# Substitutions at an antibody interface with ribosome hibernation promoting factor

An arginine projecting from a helix marked the binding site on the target, ribosome hibernation promoting factor from Planctomycetota. In the starting antibody Fv, two heavy-chain aspartates met its positive charge.

Target sequence: MEVTVSGKHIEVTEAIREYASEKAKRAARYFNGVTSMDVIIDKTDSHTYGCELIAHINGHDNFVATGAHDDLYACIDETSSKIERQIHDHKEKIKNHKHH

Starting Fv: VH: EVQLVESGGGLVQPGGSLRLSCSASGFTFSENMMHWVRQVPGKGLVWISFTLAGGSYSAYADSVRGRFIISRDNAKNTLYLEMNNLRGEDTAVYYCARDEDGPFDWGQGTLVTVSS VL: DIQLTQSPDSLAVSLGERATINCKSSQSLDGGSDGLSKLNWYQQRPGQPPRLLIHWASKRASGVPDRFSGSGFGTDFTLTITSLQAEDVAIYYCQQILFSPATFGQGTKLEIK

Here is the predicted structure of the unmutated complex.
Amino acid sequence: MEVTVSGKHIEVTEAIREYASEKAKRAARYFNGVTSMDVIIDKTDSHTYGCELIAHINGHDNFVATGAHDDLYACIDETSSKIERQIHDHKEKIKNHKHH
Amino acid sequence: EVQLVESGGGLVQPGGSLRLSCSASGFTFSENMMHWVRQVPGKGLVWISFTLAGGSYSAYADSVRGRFIISRDNAKNTLYLEMNNLRGEDTAVYYCARDEDGPFDWGQGTLVTVSS
Amino acid sequence: DIQLTQSPDSLAVSLGERATINCKSSQSLDGGSDGLSKLNWYQQRPGQPPRLLIHWASKRASGVPDRFSGSGFGTDFTLTITSLQAEDVAIYYCQQILFSPATFGQGTKLEIK
């Protein structure tokens, strides 16, 4: 699975890239249907970071999660957990339809 | 079998330094996030540091920030903790831990005693 | 940092009886959604490193007996041990892994009454 990390109003350092990539990979770990993940980091003002994760699913609409936090790494943590939940719920929905 | 073996603990005076090592085997070390966790004898577990698989990002508990340096050598499958300006409050068993997507695999620990 | 507060700090339970240990988080561990709480439970026997019992609040780790179970979501979590055995004498810790740094509860000491 490919992970792309980009920034708005913030430089994406190697530390940010590696951390965001780790969290994105963990979020998609349990579902092989995720083909790629985009992580978009933003500093929206002097005290607030924004994070958007976009999961690309082969043959399905993308999943999108957003978050805001005064700490960048916490922002990534919270947003990755949100996208992980969407991926998990999608996997469970597929599994349930196969058993009806 | 996952194995983590800590070494380098011992007795050191306040203000002194120690370097801990953790040898890893039974998994692909270079693909795993690694942690140090300490435990004061008779007390609870306290997380102190992690480093990502590539080593480009490391984080520290406030209690050790600026005094402890985590590092890794992926060619030698070894995790390190350089401990400087040691204090009595740093006396603990130090555990090396592999982060297995949240749950930890633990070493046996190495004791560091900081005493006059 | 997220604080985890366990209760009780210690308990004594007769063999074969039920033990209940609670963990309360200063923030929700669900990552903004129900059903995937980032909360682990560990057992630490005297002189040993911690052993994983439960992950994601309720998922039993491989090789852990059925008498161990976890439940809860959001900020309130419970570890339950039924049919307590002598080998269950240990300190039990909860751990959150939602936000870095990962943090632990203060521990609950379980003894045989």

Binding was never measured; all structures and outcomes described here were computational predictions. Binder residues are marked HC (heavy chain) or LC (light chain), and unmarked residues belong to the target. Numbering is sequential along each chain and follows no antibody scheme. Each trial modified the working design, the best one up to that point.

## CDR-H3 at R26 and CDR-L3 at Y19

In trial 1, the binder carrying HC D99N showed a large loss of predicted affinity compared with the starting design. HC D99 had formed a salt bridge with target R26, and the variant could not be placed reliably on the target. Asparagine keeps the size of aspartate but lacks its charge, which suggested that the charge was what mattered.

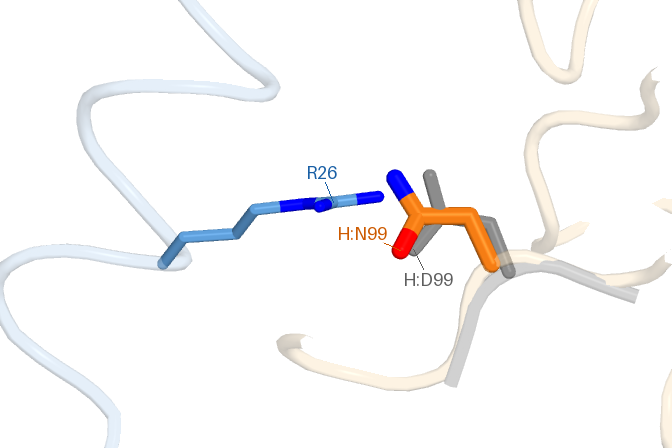
HC D99N beside target R26, overlaid on the earlier pose, with the old side chain gray, the new one orange and the target blue. Dashes in these pictures mark polar contacts in a single prediction; the discussion ignores those that don't recur across predictions.

In trial 2, LC D34G + LC S100T left predicted binding about the same and was not kept. Threonine preserved the hydroxyl that hydrogen-bonded to Y19, and the backbone bond to D77 remained. LC position 34 only grazed R85 in either form. Elsewhere, HC D101 lost its salt bridge to R29, while LC W56 gained contact with H88.

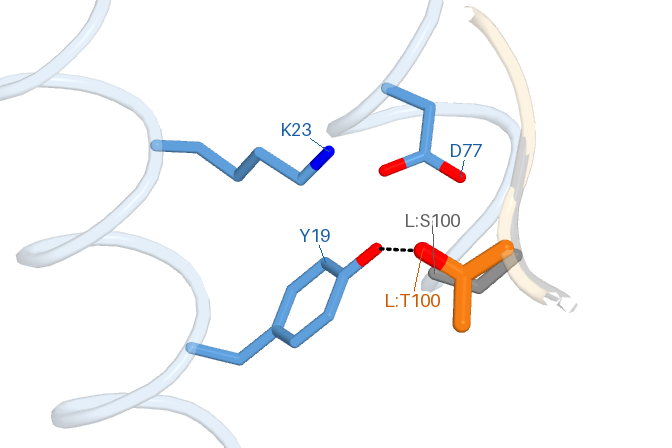
LC S100T with target Y19, K23 and D77.

## CDR-H2 along the E18 helix

Variant HC L52P + HC G102S + LC G35N, in trial 3, behaved as a severely compromised binder in the model, with no dependable binding mode. HC L52 had rested against E18 and Y19, whereas the glycines had only brushed R26 and R85. Introducing proline and replacing glycine both restrict the backbone, so loop distortion was plausible, though no single substitution could be blamed.

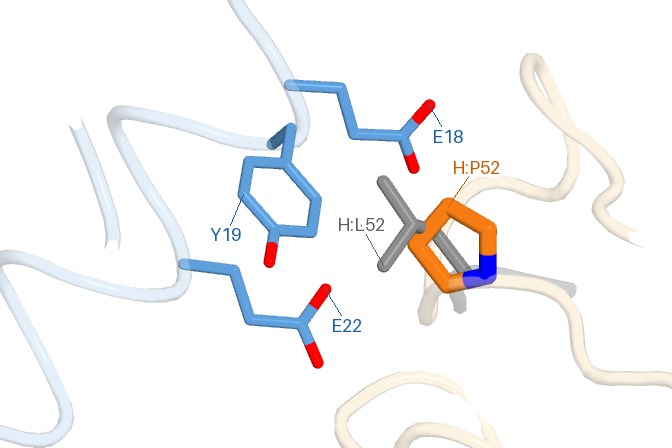
HC L52P with target E18, Y19 and E22.

HC A53V + LC S33Q, in trial 4, produced looser predicted binding than the working design. The valine approached E18 and E22 without engaging either, and the glutamine gave up a marginal contact with R85. A nonpolar group may suit those two carboxylates poorly, but such small changes did not clearly explain the result.

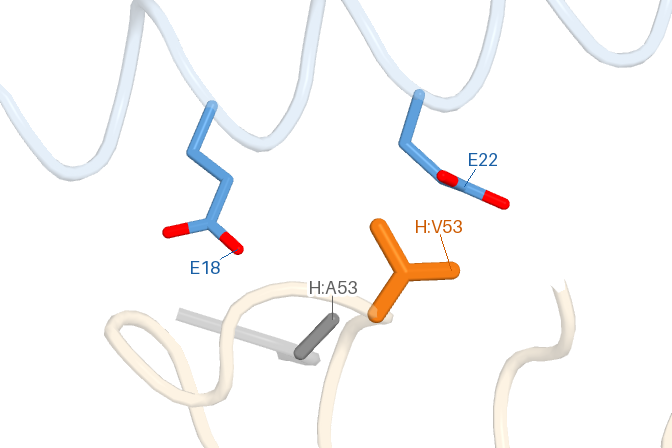
HC A53V with target E18 and E22.

After HC S56M + HC D101E + LC D30I, in trial 5, computed binding was far worse than that of the working design, and no credible complex emerged. Methionine lacked the hydroxyl through which HC S56 had bonded to E18 and the E14 backbone. The longer glutamate may also have disturbed the salt bridges of HC D101 with R26 and R29. LC D30 had scarcely reached S81.

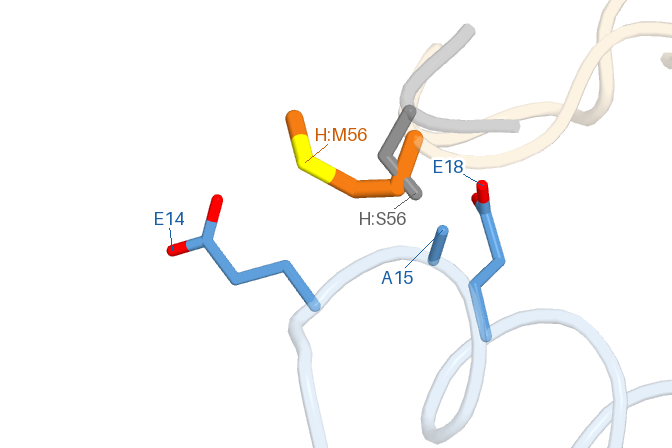
HC S56M with target E14, A15 and E18.

## The surface around Y19

In trial 6, the binder carrying HC M33W + LC F99L showed a gain in predicted affinity and became the working design. The CDR-H1 methionine had hardly touched R26, whereas tryptophan lay against Y19, E22, K23 and R26. Its broad ring can cover the hydrocarbon stems of long charged side chains. Leucine retained the phenylalanine's packing with A74, D77 and E78, and LC D30 gained a hydrogen bond to S81. The new packing was a plausible explanation, although neither substitution was tested alone.

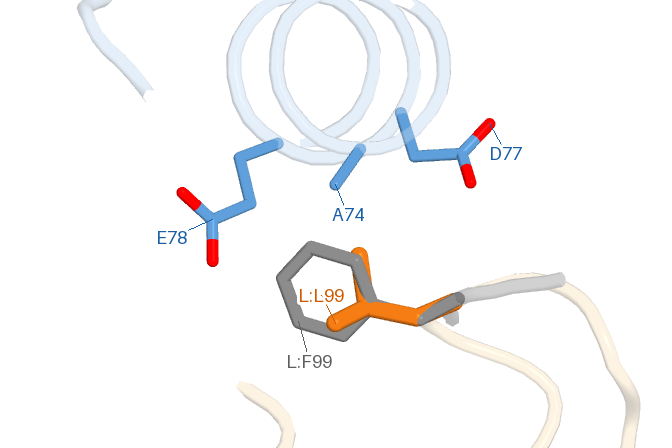
LC F99L with target A74, D77 and E78.

HC Y57E + HC G102A + LC K38E, in trial 7, rendered the modelled binder much less potent and its placement uncertain. HC Y57 had covered A15, Y19 and Y73, a largely nonpolar patch ill suited to a carboxylate. LC K38 had paired with E84, so reversing its charge probably introduced repulsion. HC G102 had made little contact.

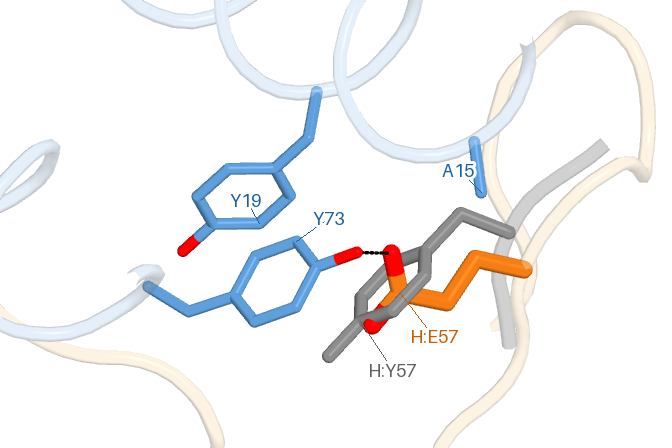
HC Y57E with target A15, Y19 and Y73.

In trial 8, variant HC G54I + HC G55R + HC Y57Q was predicted to be a much poorer binder, without a well-defined complex. Glutamine removed the aromatic ring from the same patch. Bulky replacements for both glycines may also have disrupted the turn that let the HC G54 backbone bond to E18.

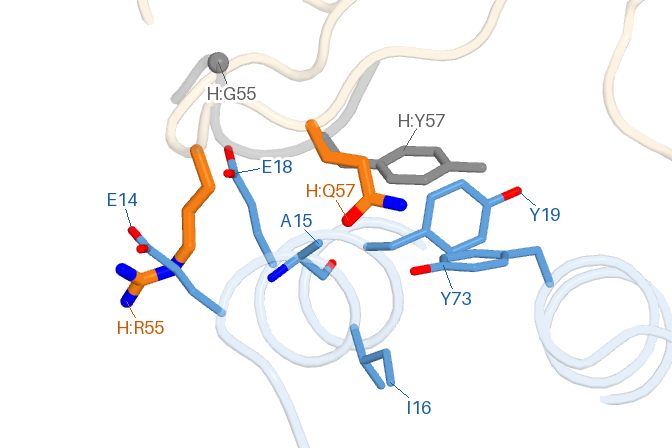
HC Y57Q + HC G55R overlaid on the earlier pose, with target residues including A15, E18, Y19 and Y73.

HC W33Q + HC D101Y + LC S100L, in trial 9, produced far looser computed binding, and the model settled on no reliable orientation. The substitutions removed the ring spanning Y19 to R26, a charge paired with R26 and R29, and a hydroxyl bonded to Y19. Their individual costs could not be separated.

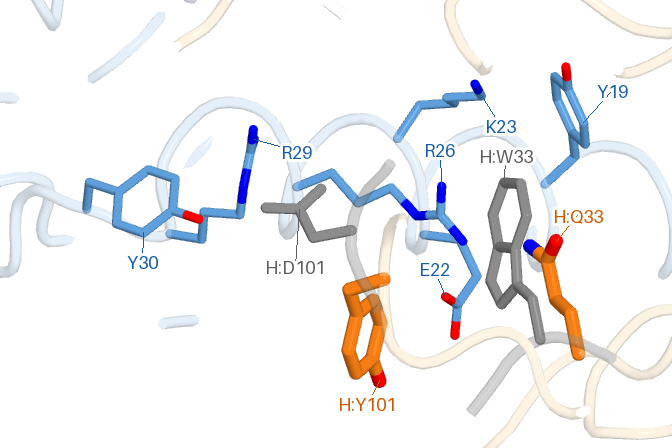
HC D101Y + HC W33Q with target Y19, E22, K23, R26, R29 and Y30.

## CDR-L1 along the R85 helix

Predicted binding after LC L36I, in trial 10, was worse than that of the working design. Leucine had leaned on H88, but isoleucine found no lasting partner. The hydrogen bond from LC D30 to S81 and a salt bridge from LC D34 to R85 also disappeared. Branching nearer the backbone may have shifted this version of the loop.

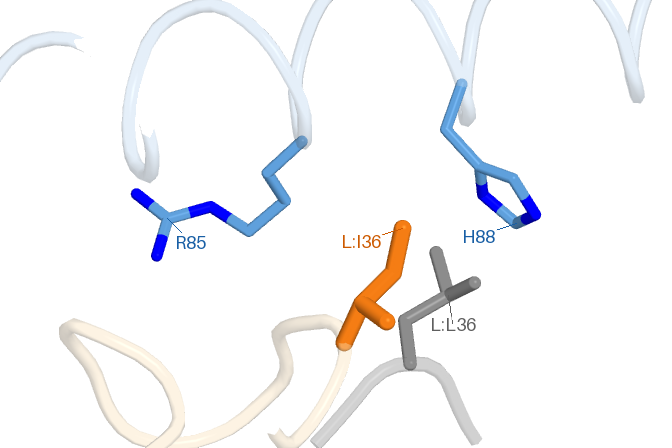
LC L36I with target R85 and H88.

In trial 11, the binder carrying HC A53S + LC D34E + LC L36I showed higher predicted affinity, and all three substitutions were carried forward. HC S53 hydrogen-bonded to E22 through both its hydroxyl and its backbone. LC E34 formed a salt bridge with K82, whereas the aspartate had paired with R85 close to the like-charged D89.

LC I36 now packed against E84 and R85 and made backbone hydrogen bonds to S81, while the backbones of LC S33 and LC G35 engaged R85. The isoleucine that had been unfavorable alone thus appeared to depend on its surroundings, although each substitution's share of the gain remained unknown.

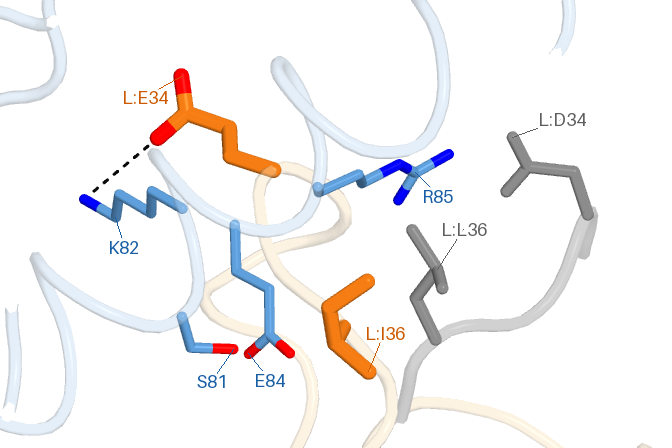
LC L36I + LC D34E with target S81, K82, E84 and R85, the old binder overlaid on the new pose.

## The R26 region and neighboring packing sites

HC D99K, in trial 12, made the binder far less potent in the prediction, leaving no trustworthy bound structure. The aspartate had held R26 through a salt bridge and a backbone hydrogen bond, and lysine would face it with a like charge. Together with the asparagine result, this pointed to a need for negative charge here.

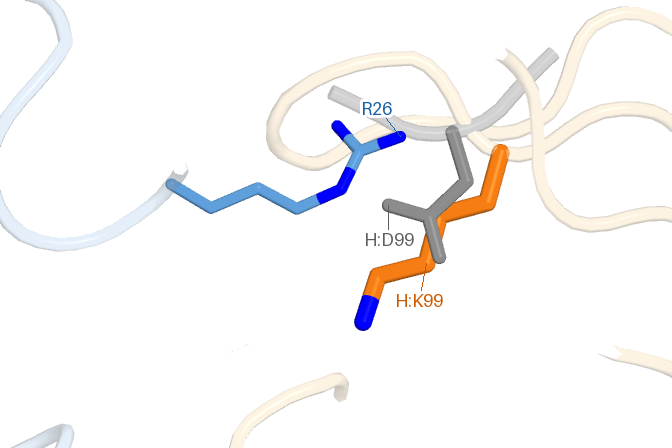
HC D99K with target R26.

Variant HC Y57K + HC D101Q + LC L99P, in trial 13, was modelled as a greatly weakened binder. Lysine kept contact with Y73 but lost A15 and Y19. Glutamine lay against R26 and R29 without forming a salt bridge, and proline gave up the leucine's packing for a faint contact with D77. The salt bridge from LC E34 to K82 was also lost, suggesting a wider disturbance.

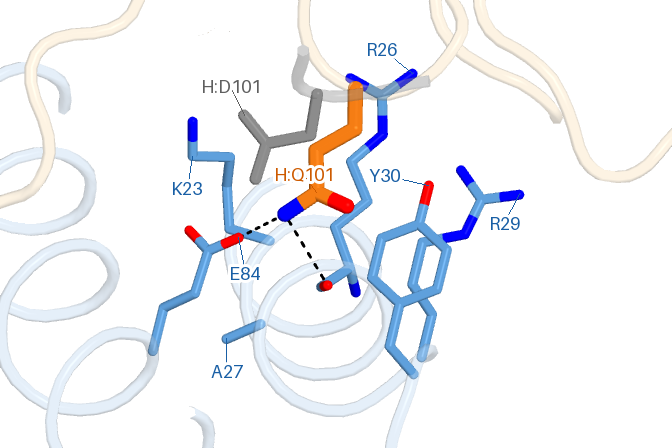
HC D101Q with target residues including R26, R29, Y30 and E84.

In trial 14, HC L52G + HC D99A + LC L99T produced much looser predicted binding than the working design. Glycine surrendered packing with E18, Y19 and E22. Alanine kept the backbone bond to R26 but not the salt bridge, and threonine retained D77 while losing A74 and E78. New backbone bonds from CDR-H2 to E18 evidently did not compensate.

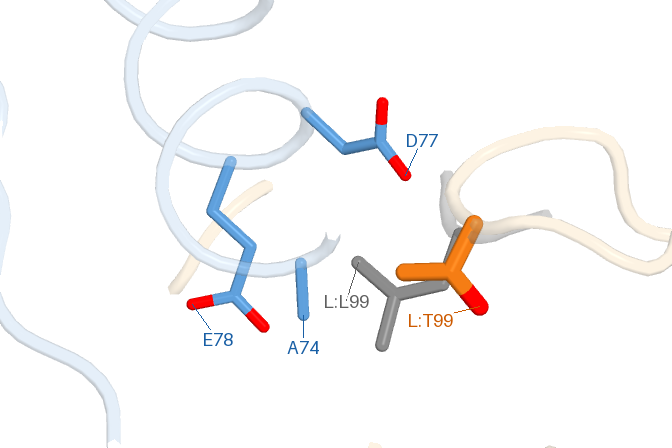
LC L99T with target A74, D77 and E78.

## The CDR-H3 base and the CDR-L1 loop

Computed binding after HC F104D, in trial 15, was better than that of the working design, and the substitution was kept. Neither side chain made persistent contact with the target. Elsewhere, HC E100 gained a backbone bond to R26 and LC W56 met E84, while some contacts lapsed, including that of HC W33 with Y19. An indirect adjustment of CDR-H3 was possible, but the contacts did not establish a cause.

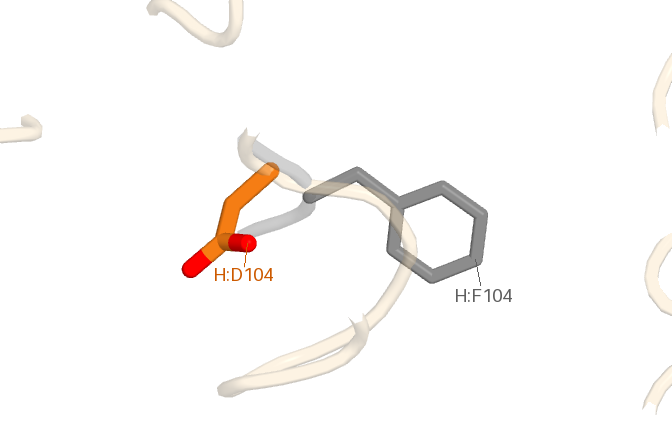
HC F104D, with no target residue near enough to be drawn.

In trial 16, the binder carrying LC I36G showed a loss of predicted affinity and was set aside. Glycine retained neither the packing with E84 and R85 nor the backbone bonds to S81, and LC S33 lost its bond to R85. The isoleucine side chain had probably helped hold the loop's backbone against the helix.

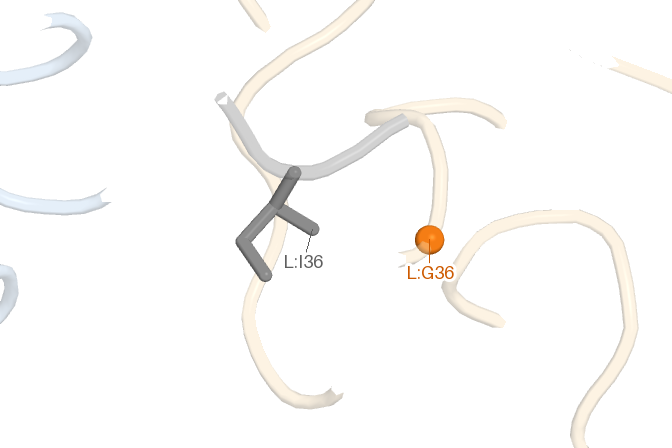
LC I36G, the old binder overlaid on the new pose, with no target residue near enough to be drawn.

## The interface as a whole

The best design was that of trial 15, which was predicted to bind far better than the starting Fv, with a confidently modelled interface. It carried HC M33W + HC A53S + HC F104D and LC D34E + LC L36I + LC F99L.

Final Fv: VH: EVQLVESGGGLVQPGGSLRLSCSASGFTFSENWMHWVRQVPGKGLVWISFTLSGGSYSAYADSVRGRFIISRDNAKNTLYLEMNNLRGEDTAVYYCARDEDGPDDWGQGTLVTVSS VL: DIQLTQSPDSLAVSLGERATINCKSSQSLDGGSEGISKLNWYQQRPGQPPRLLIHWASKRASGVPDRFSGSGFGTDFTLTITSLQAEDVAIYYCQQILLSPATFGQGTKLEIK

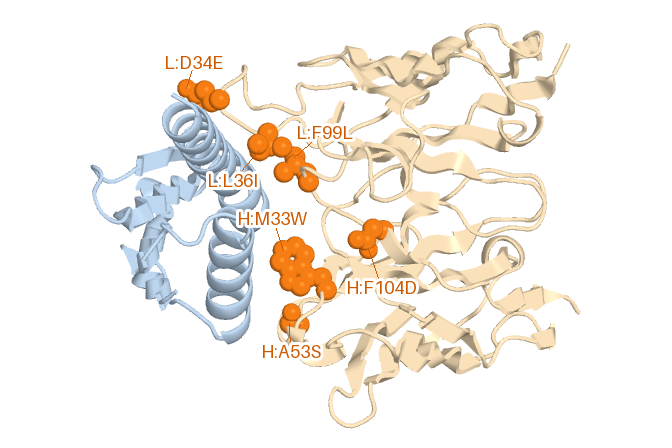
The final complex, with the target pale blue, the binder pale orange and side chains that differ from the start as orange spheres.

The predictions most clearly favored an acidic side chain at HC 99, facing target R26. Evidence from combined substitutions also supported aspartate at HC 101 near R26 and R29, a broad aromatic ring at HC 33, leucine at HC 52, and tyrosine at HC 57 over A15, Y19 and Y73. Small hydroxyl side chains at HC 53 and HC 56, with glycines between them, suited the acidic row of E14, E18 and E22. Away from direct contact, aspartate was preferred to phenylalanine at HC 104.

On the other helix, the predictions favored glutamate at LC 34 for K82, lysine at LC 38 for E84, and a sizeable nonpolar residue at LC 99. Isoleucine at LC 36 was favored only alongside its accompanying substitutions. The changes they argued against were neutralizing or reversing the charges facing R26 and E84, replacing packing residues with small or polar ones, and putting proline or bulky groups into the CDR-H2 turn.